# Antibody Fv design against a helix-turn-helix type 11 domain protein

The target was a helix-turn-helix type 11 domain-containing protein from Chloroflexota.

Target sequence: MPYERAREIEQRFNRVVDILEKTRLNSKQLALELGTSRPTAQRIITELRIRGYKIRSVWDESGWGYELVGKRKTMGRYERH

Starting Fv: VH: EVQLQESGPSLVKPSQTLSLTCSVTGDSIKNHFWSWIRKFPGNKLEYMGYIFNPARTNYHPSLKSRISITRDTSKNQYYLQLNSVTTEDTATYYCARLSKGYWGQGTSVTVSS VL: DIVLTQSPATLSVTPGDSVSLSCRASQSIFEELHWYQQKSHESPRLLIKYASESVSGIPSRFSGSGSGTDFTLSINSVETEDFGMYFCQQIDSLPLTFGGGTKLEIK

Computed backbone of the complex, before any changes:
């Protein structure tokens, strides 16, 4: 079903944003949380960056991961951080 | 305060192996990404690779066949081994903690007959 | 490999001038760019992280801007201690790469 698949994809984006607002995750952890492959998790991160979310690569004691630091302001919308 | 110090030979002959040590104080090397970087004559920088733990290393593709980065957590040291050196490996070698701005002073290595 | 092209190669200025140094990436690296300063016989010093974030202990006259492929390091009112080499580094993808550098020298 096209509508069901589009809704499922959007729910994954929202879930990734919700998780990253609370914590850092590496690509392996993110894939586990979403029930998907690591390449798919990386594509979701890339798509969120294209949509204006400020997601940075972090290299720390937990390994290579991602951190959400904000979203670029769009017309008529509030900026987060 | 985290400090890094490189040590090793200043002169190595072609075809030999270059071996360098980075001594780290102020933090444990068990955590974080620990890097080797070199600066060629002419001020060009090359990121050679990193070690996160013994099973997670990454090497610049041009060096992958002859580079090894290892560590000894009991000494809080990590190491560079570069095999089969040529005069093109003449450079200042730095150890550094990735993305934190902590670099050693650098050690100058000349590869010459 | 992501190529970072810095320009100009050399920038000659008088103390008190304000300057801008350019770094251009061969593909989008979003904001995954750091700036370093290296003076003669010293190790590199991190100036700016993630294109525009300040680093503790770095004078406020240093600032960074840009995203995607075009990045700028600005120095307001250059001081004599600022002369030296400036490098950009991308941390978006492996292998990590540096730009070719800009030499800031006294006019």
């Amino acid at each position: 079903m096209p509508y069901e698949r589009a809704r499922e994809i959007e729910q994954r984006f929202n879930r990734v944003v919700d998780i990253l607002e609370k914590t850092r995750l590496n690509s392996k952890q993110l894939a586990l949380e979403l029930g998907t492959s690591r390449p798919t998790a990386q594509r979701i991160i890339t798509e969120l960056r294209i949509r204006g979310y400020k997601i940075r690569s972090v290299w720390d004691e937990s390994g290579w991961g991602y951190e959400l630091v904000g979203k670029r302001k769009t017309m008529g919308r509030y900026e987060r951080h | 305060e985290v400090q890094l110090q490189e040590s090793g030979p200043s002169l190595v002959k072609p075809s030999q192996t270059l071996s360098l040590t980075c001594s780290v104080t102020g933090d444990s090397i068990k955590n974080h990404f620990w890097s080797w970087i070199r600066k060629f004559p002419g001020n060009k920088l090359e990121y050679m690779g990193y070690i996160f733990n013994p099973a997670r290393t990454n090497y610049h593709p041009s060096l992958k066949s002859r580079i090894s980065i290892t560590r000894d957590t009991s000494k809080n040291q990590y190491y560079l081994q570069l095999n089969s050196v040529t005069t093109e490996d003449t450079a200042t070698y730095y150890c550094a903690r990735l993305s934190k701005g902590y670099w050693g002073q650098g050690t100058s290595v000349t590869v010459s007959s | 490999d992501i190529v970072l092209t810095q320009s100009p190669a050399t920038l000659s200025v008088t103390p008190g001038d304000s300057v801008s140094l350019s770094c251009r990436a061969s593909q989008s690296i979003f904001e995954e760019l750091h700036w370093y300063q290296q003076k003669s016989h010293e190790s590199p010093r991190l100036l700016i992280k993630y294109a525009s974030e300040s680093v503790s202990g770095i004078p406020s006259r240093f600032s960074g801007s840009g995203s995607g492929t075009d990045f700028t390091l600005s120095i307001n009112s250059v001081e004599t201690e600022d002369f030296g080499m400036y490098f950009c580094q991308q941390i978006d993808s492996l292998p990590l790469t540096f730009g070719g550098g800009t030499k800031l020298e006294i006019k």

All structures and outcomes here were computed from models of the interface, and none was measured.

## The light chain at target Arg49 and Ser57

The first step changed light-chain Asp92 to Ile (numbering is sequential along each chain). In CDR-L3, the aspartate had formed a salt bridge with target Arg49. The variant ranked higher and became the parent sequence. Ile92 packed against Arg49, and light-chain Glu32 gained a hydrogen bond to target Ser57. Glu32 already paired with Arg49, so a second acid may have been unnecessary.

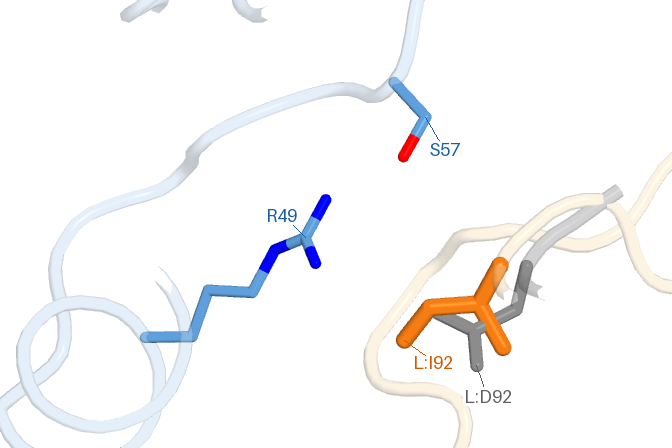
Light-chain Asp92 to Ile near target Arg49 and Ser57, with the old side chain gray, the new one orange and target residues blue. Dashes in these pictures mark polar contacts in a single prediction; the text counts only contacts that most of the models share.

Step two combined light-chain Glu32 to Gln with light-chain Tyr50 to Asp. Besides pairing with Arg49, Glu32 in CDR-L1 had lain against target Arg56 and Ser57, hydrogen-bonding to the serine. Tyr50 in CDR-L2 had rested on Arg56 and bonded to the Ser57 backbone. The pair ranked far lower and was dropped. No reliable binding mode emerged, perhaps owing to the lost charge, the lost ring or both.

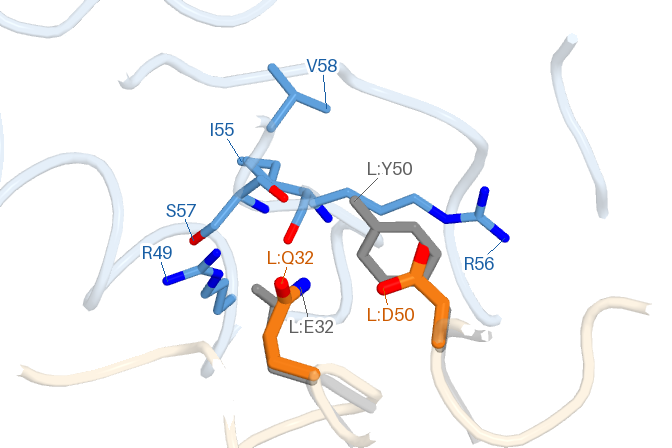
Light-chain Glu32 to Gln and Tyr50 to Asp, laid onto the earlier pose beside target Arg49 and Ile55 through Val58.

## Around the target's Trp59–Trp64 segment

Next came heavy-chain Ser99 to Gly in CDR-H3, where the serine had touched target Trp59 and hydrogen-bonded to its backbone. The ranking stayed about level, so the parent sequence was retained. Glycine made no lasting contact, suggesting that the serine had contributed little.

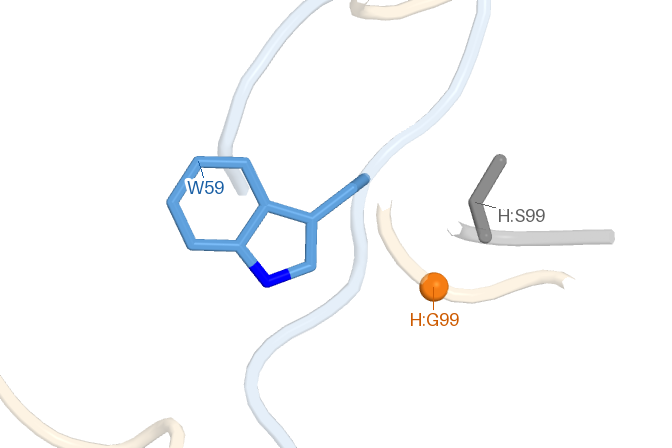
Heavy-chain Ser99 to Gly beside target Trp59.

Step four paired that same Ser99 to Gly substitution with heavy-chain Arg56 to Asn, at a CDR-H2 position with no persistent target contact. This combination ranked higher, and both changes entered the parent sequence. Asn56 also stayed clear of the target, while Gly99 only grazed Trp59. Since glycine alone had been neutral, the gain pointed to Asn56, alone or in combination, but the contacts did not explain it.

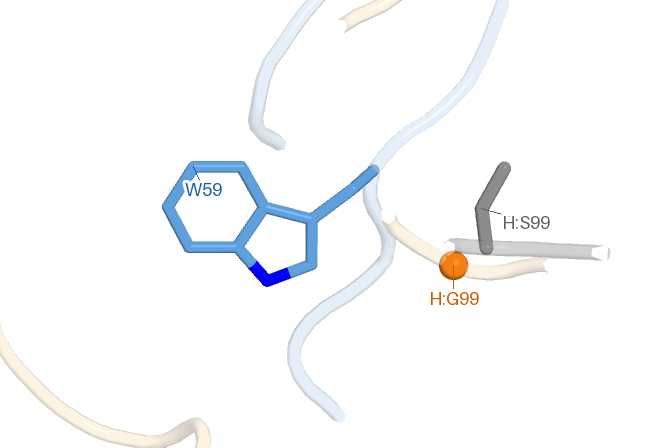
Heavy-chain Ser99 to Gly, from the paired substitution, beside target Trp59.

The fifth step changed heavy-chain Phe33 to Asn and light-chain Phe30 to Arg. Phe33 in CDR-H1 had covered target Trp59, Gly63 and Trp64, and Phe30 in CDR-L1 had leaned on the target helix at Arg49 and Ile50. Ranking far lower, the variant was discarded. It could not be placed with confidence. Either missing ring could have been responsible, as could a positive charge beside Arg49.

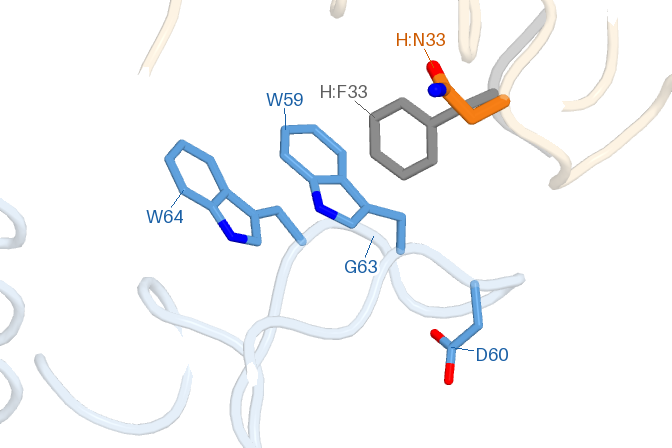
Heavy-chain Phe33 to Asn, laid onto the earlier pose near target Trp59, Asp60, Gly63 and Trp64.

Step six introduced heavy-chain Phe52 to Trp and light-chain Glu53 to Trp. Phe52 in CDR-H2 had met the target loop at Glu61 and Gly63, while Glu53 in CDR-L2 had formed a salt bridge with target Arg56. The result ranked far lower and was not kept. Trp52 additionally reached Ser62, Trp53 packed against Arg56, and light-chain Glu32 lay closer against Arg49. Both the Arg56 salt bridge and one between light-chain Glu31 and target Arg72 disappeared. Extra bulk may have fitted poorly, though neither substitution could be singled out.

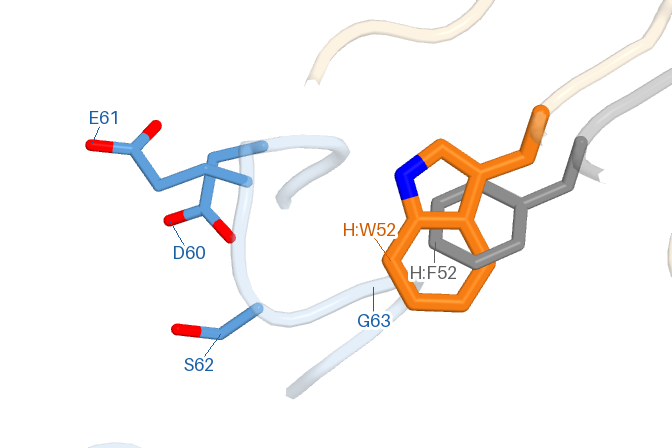
Heavy-chain Phe52 to Trp beside target Asp60, Glu61, Ser62 and Gly63.

## CDR-L1 and the contacts on target Trp59

The seventh step shortened light-chain Glu32 to Asp. The glutamate had linked target Arg49 and Ser57 while touching Arg56. The variant ranked higher and became the parent sequence. Asp32 kept the salt bridge and hydrogen bonds, and now packed against Ser57. Light-chain Phe30 reached target Thr46, and light-chain Ile91 gained packing and a backbone hydrogen bond with Trp59. The Glu31–Arg72 and Ile92–Arg49 contacts were lost. The shorter acid probably let the light chain sit closer while preserving its polar anchor.

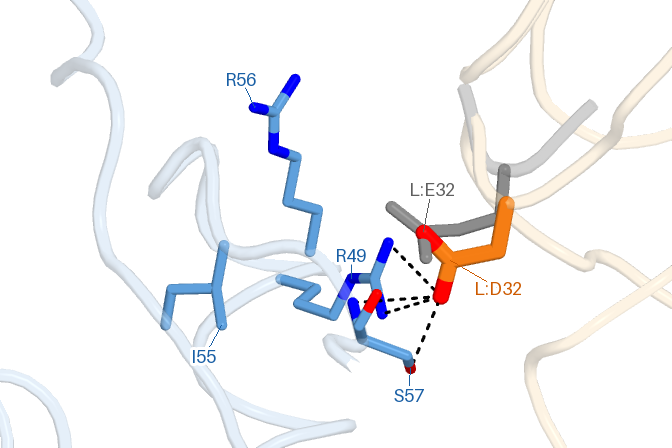
Light-chain Glu32 to Asp among target Arg49, Ile55, Arg56 and Ser57.

Step eight joined heavy-chain Phe33 to Asn with light-chain Leu94 to Gly. Both original residues had contacted target Trp59, with Phe33 also reaching Gly63 and Trp64. This design ranked lower and was set aside. Asn33 still touched Trp59 and hydrogen-bonded to the Gly63 backbone, but Gly94 merely brushed Trp64. Heavy-chain Phe52 picked up Ser62, while heavy-chain Leu98 lost Trp59. Together, the substitutions probably stripped too much nonpolar cover from that tryptophan.

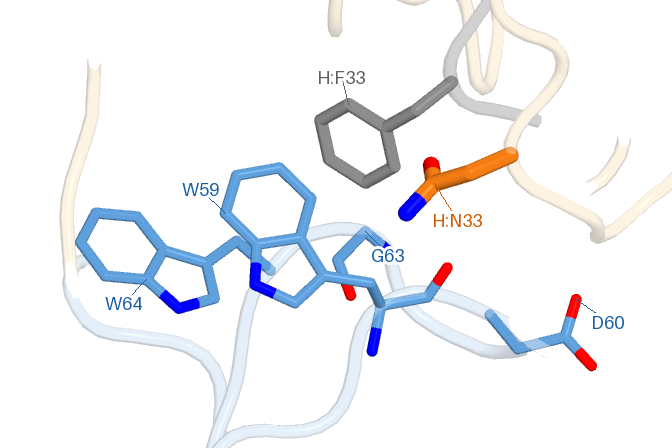
Heavy-chain Phe33 to Asn near target Trp59, Asp60, Gly63 and Trp64.

Heavy-chain Phe33 to His then altered the same ring over Trp59, Gly63 and Trp64. Its rank was essentially unchanged, and Phe stayed. Histidine retained Trp59 and Gly63 but lost Trp64, suggesting that a smaller, more polar ring supplied the packing that mattered.

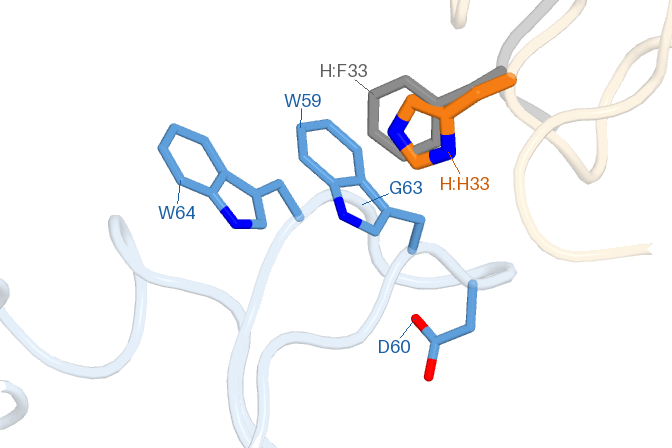
Heavy-chain Phe33 to His near target Trp59, Asp60, Gly63 and Trp64.

## The light-chain face along the target helix and strand

Step ten changed light-chain Asp32 to Leu, replacing the partner of target Arg49 and Ser57. It ranked far lower and was rejected. No dependable complex was predicted. Leucine has a similar shape but neither charge nor side-chain hydrogen bonding, so the acid's chemistry was probably what counted.

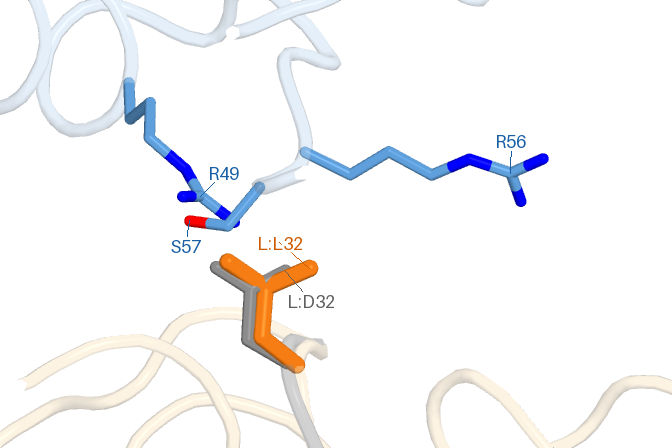
Light-chain Asp32 to Leu, laid onto the earlier pose near target Arg49, Arg56 and Ser57.

Light-chain Tyr50 to Ile followed, at the ring that lay on target Arg56 and bonded to the Ser57 backbone. The variant fell far lower in rank, so Tyr remained. Its placement on the target was uncertain. A branched hydrocarbon presumably could replace neither the flat face nor the hydroxyl.

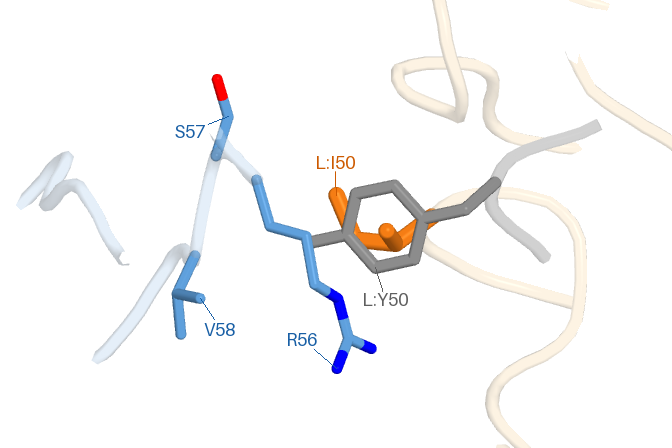
Light-chain Tyr50 to Ile near target Arg56, Ser57 and Val58.

In step twelve, light-chain Glu53 to Gln neutralized the salt-bridge partner of target Arg56. The design ranked about the same and was not adopted. Gln53 hydrogen-bonded to Arg56, and light-chain Glu31 gained a salt bridge with target Lys54. A neutral polar partner apparently sufficed here.

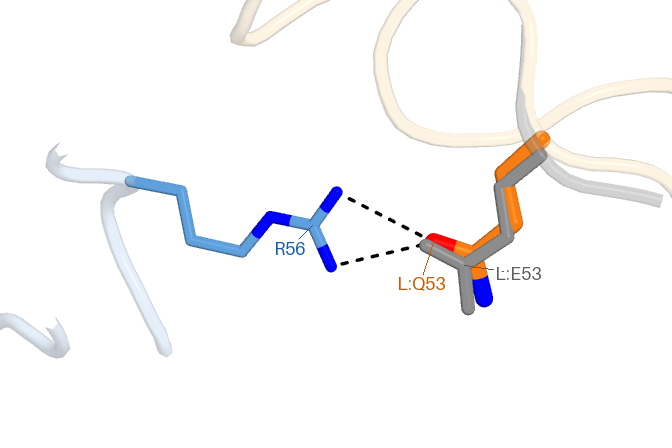
Light-chain Glu53 to Gln beside target Arg56.

Light-chain Glu31 to Arg reversed the charge of a CDR-L1 residue that only skimmed target Arg49. The ranking hardly moved, and the parent sequence stood. Arg31 was equally peripheral, which probably explained the tolerance.

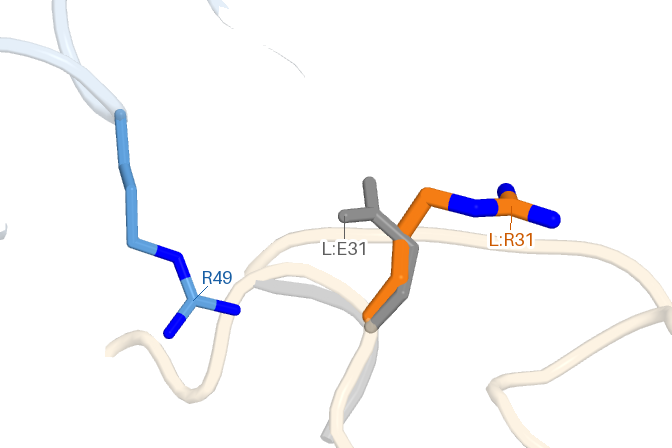
Light-chain Glu31 to Arg near target Arg49.

Step fourteen changed light-chain Phe30 to Lys, where the ring had spanned target Thr46, Arg49 and Ile50. This substitution ranked far lower and was abandoned. Lysine touched Arg49 and hydrogen-bonded to its backbone, and light-chain Ile92 regained Arg49, but the Thr46 and Ile50 contacts vanished. A flexible cation probably suited this partly nonpolar, positively charged patch poorly.

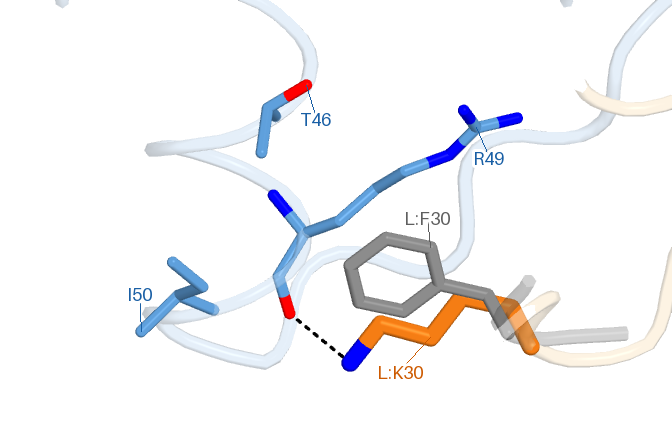
Light-chain Phe30 to Lys against target Thr46, Arg49 and Ile50.

Step fifteen tried light-chain Tyr50 to Glu, again replacing the contact with target Arg56 and the Ser57 backbone. It ranked far lower and was not carried forward. The model found no convincing arrangement. Despite the neighboring arginine, an acid apparently could not stand in for tyrosine.

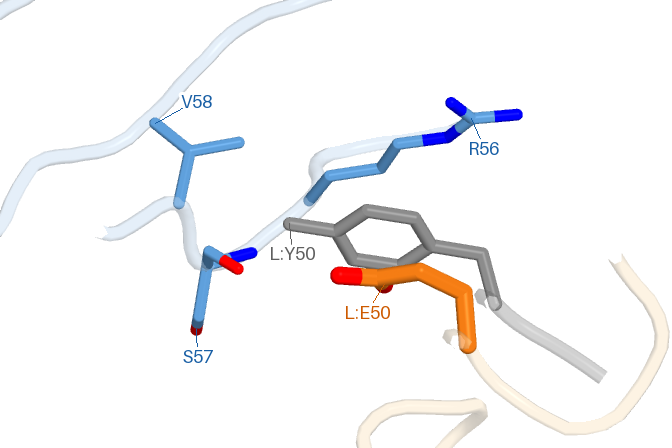
Light-chain Tyr50 to Glu near target Arg56, Ser57 and Val58.

## What the target wants from a binder

The best design came from step seven and carried light-chain Asp92 to Ile and Glu32 to Asp, plus heavy-chain Arg56 to Asn and Ser99 to Gly. It ranked far higher than the start, with moderate confidence in its predicted interface.

Final Fv: VH: EVQLQESGPSLVKPSQTLSLTCSVTGDSIKNHFWSWIRKFPGNKLEYMGYIFNPANTNYHPSLKSRISITRDTSKNQYYLQLNSVTTEDTATYYCARLGKGYWGQGTSVTVSS VL: DIVLTQSPATLSVTPGDSVSLSCRASQSIFEDLHWYQQKSHESPRLLIKYASESVSGIPSRFSGSGSGTDFTLSINSVETEDFGMYFCQQIISLPLTFGGGTKLEIK

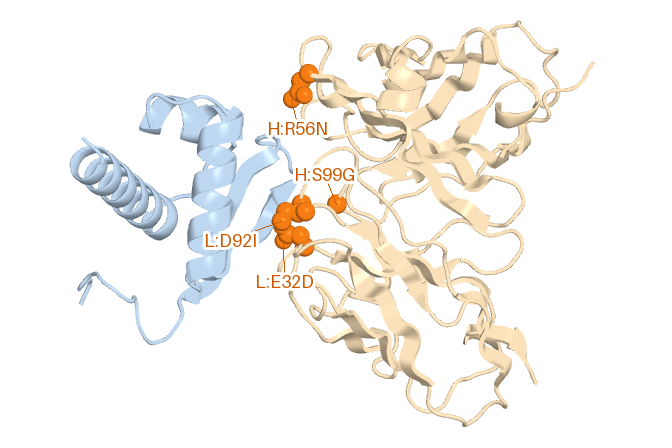
The final complex, with the target pale blue, the binder pale orange and side chains that differ from the start shown as orange spheres.

The predictions favored three light-chain anchors: a short acid at position 32 for target Arg49 and Ser57, Tyr50 against Arg56 and the Ser57 backbone, and Phe30 on the helix. They also favored nonpolar cover around target Trp59, supplied by light-chain Ile91, Leu94 and Leu96 and heavy-chain Phe33, Tyr50 and Leu98, although these were not all tested.

Heavy-chain 33 accepted either Phe or His, light-chain 53 either Glu or Gln, and light-chain 31 either charge. Ile was preferred to Asp at light-chain 92. The predictions argued against a nonpolar residue at light-chain 32, a cation at light-chain 30, non-aromatic replacements for light-chain Tyr50, and tryptophans at heavy-chain 52 and light-chain 53 together.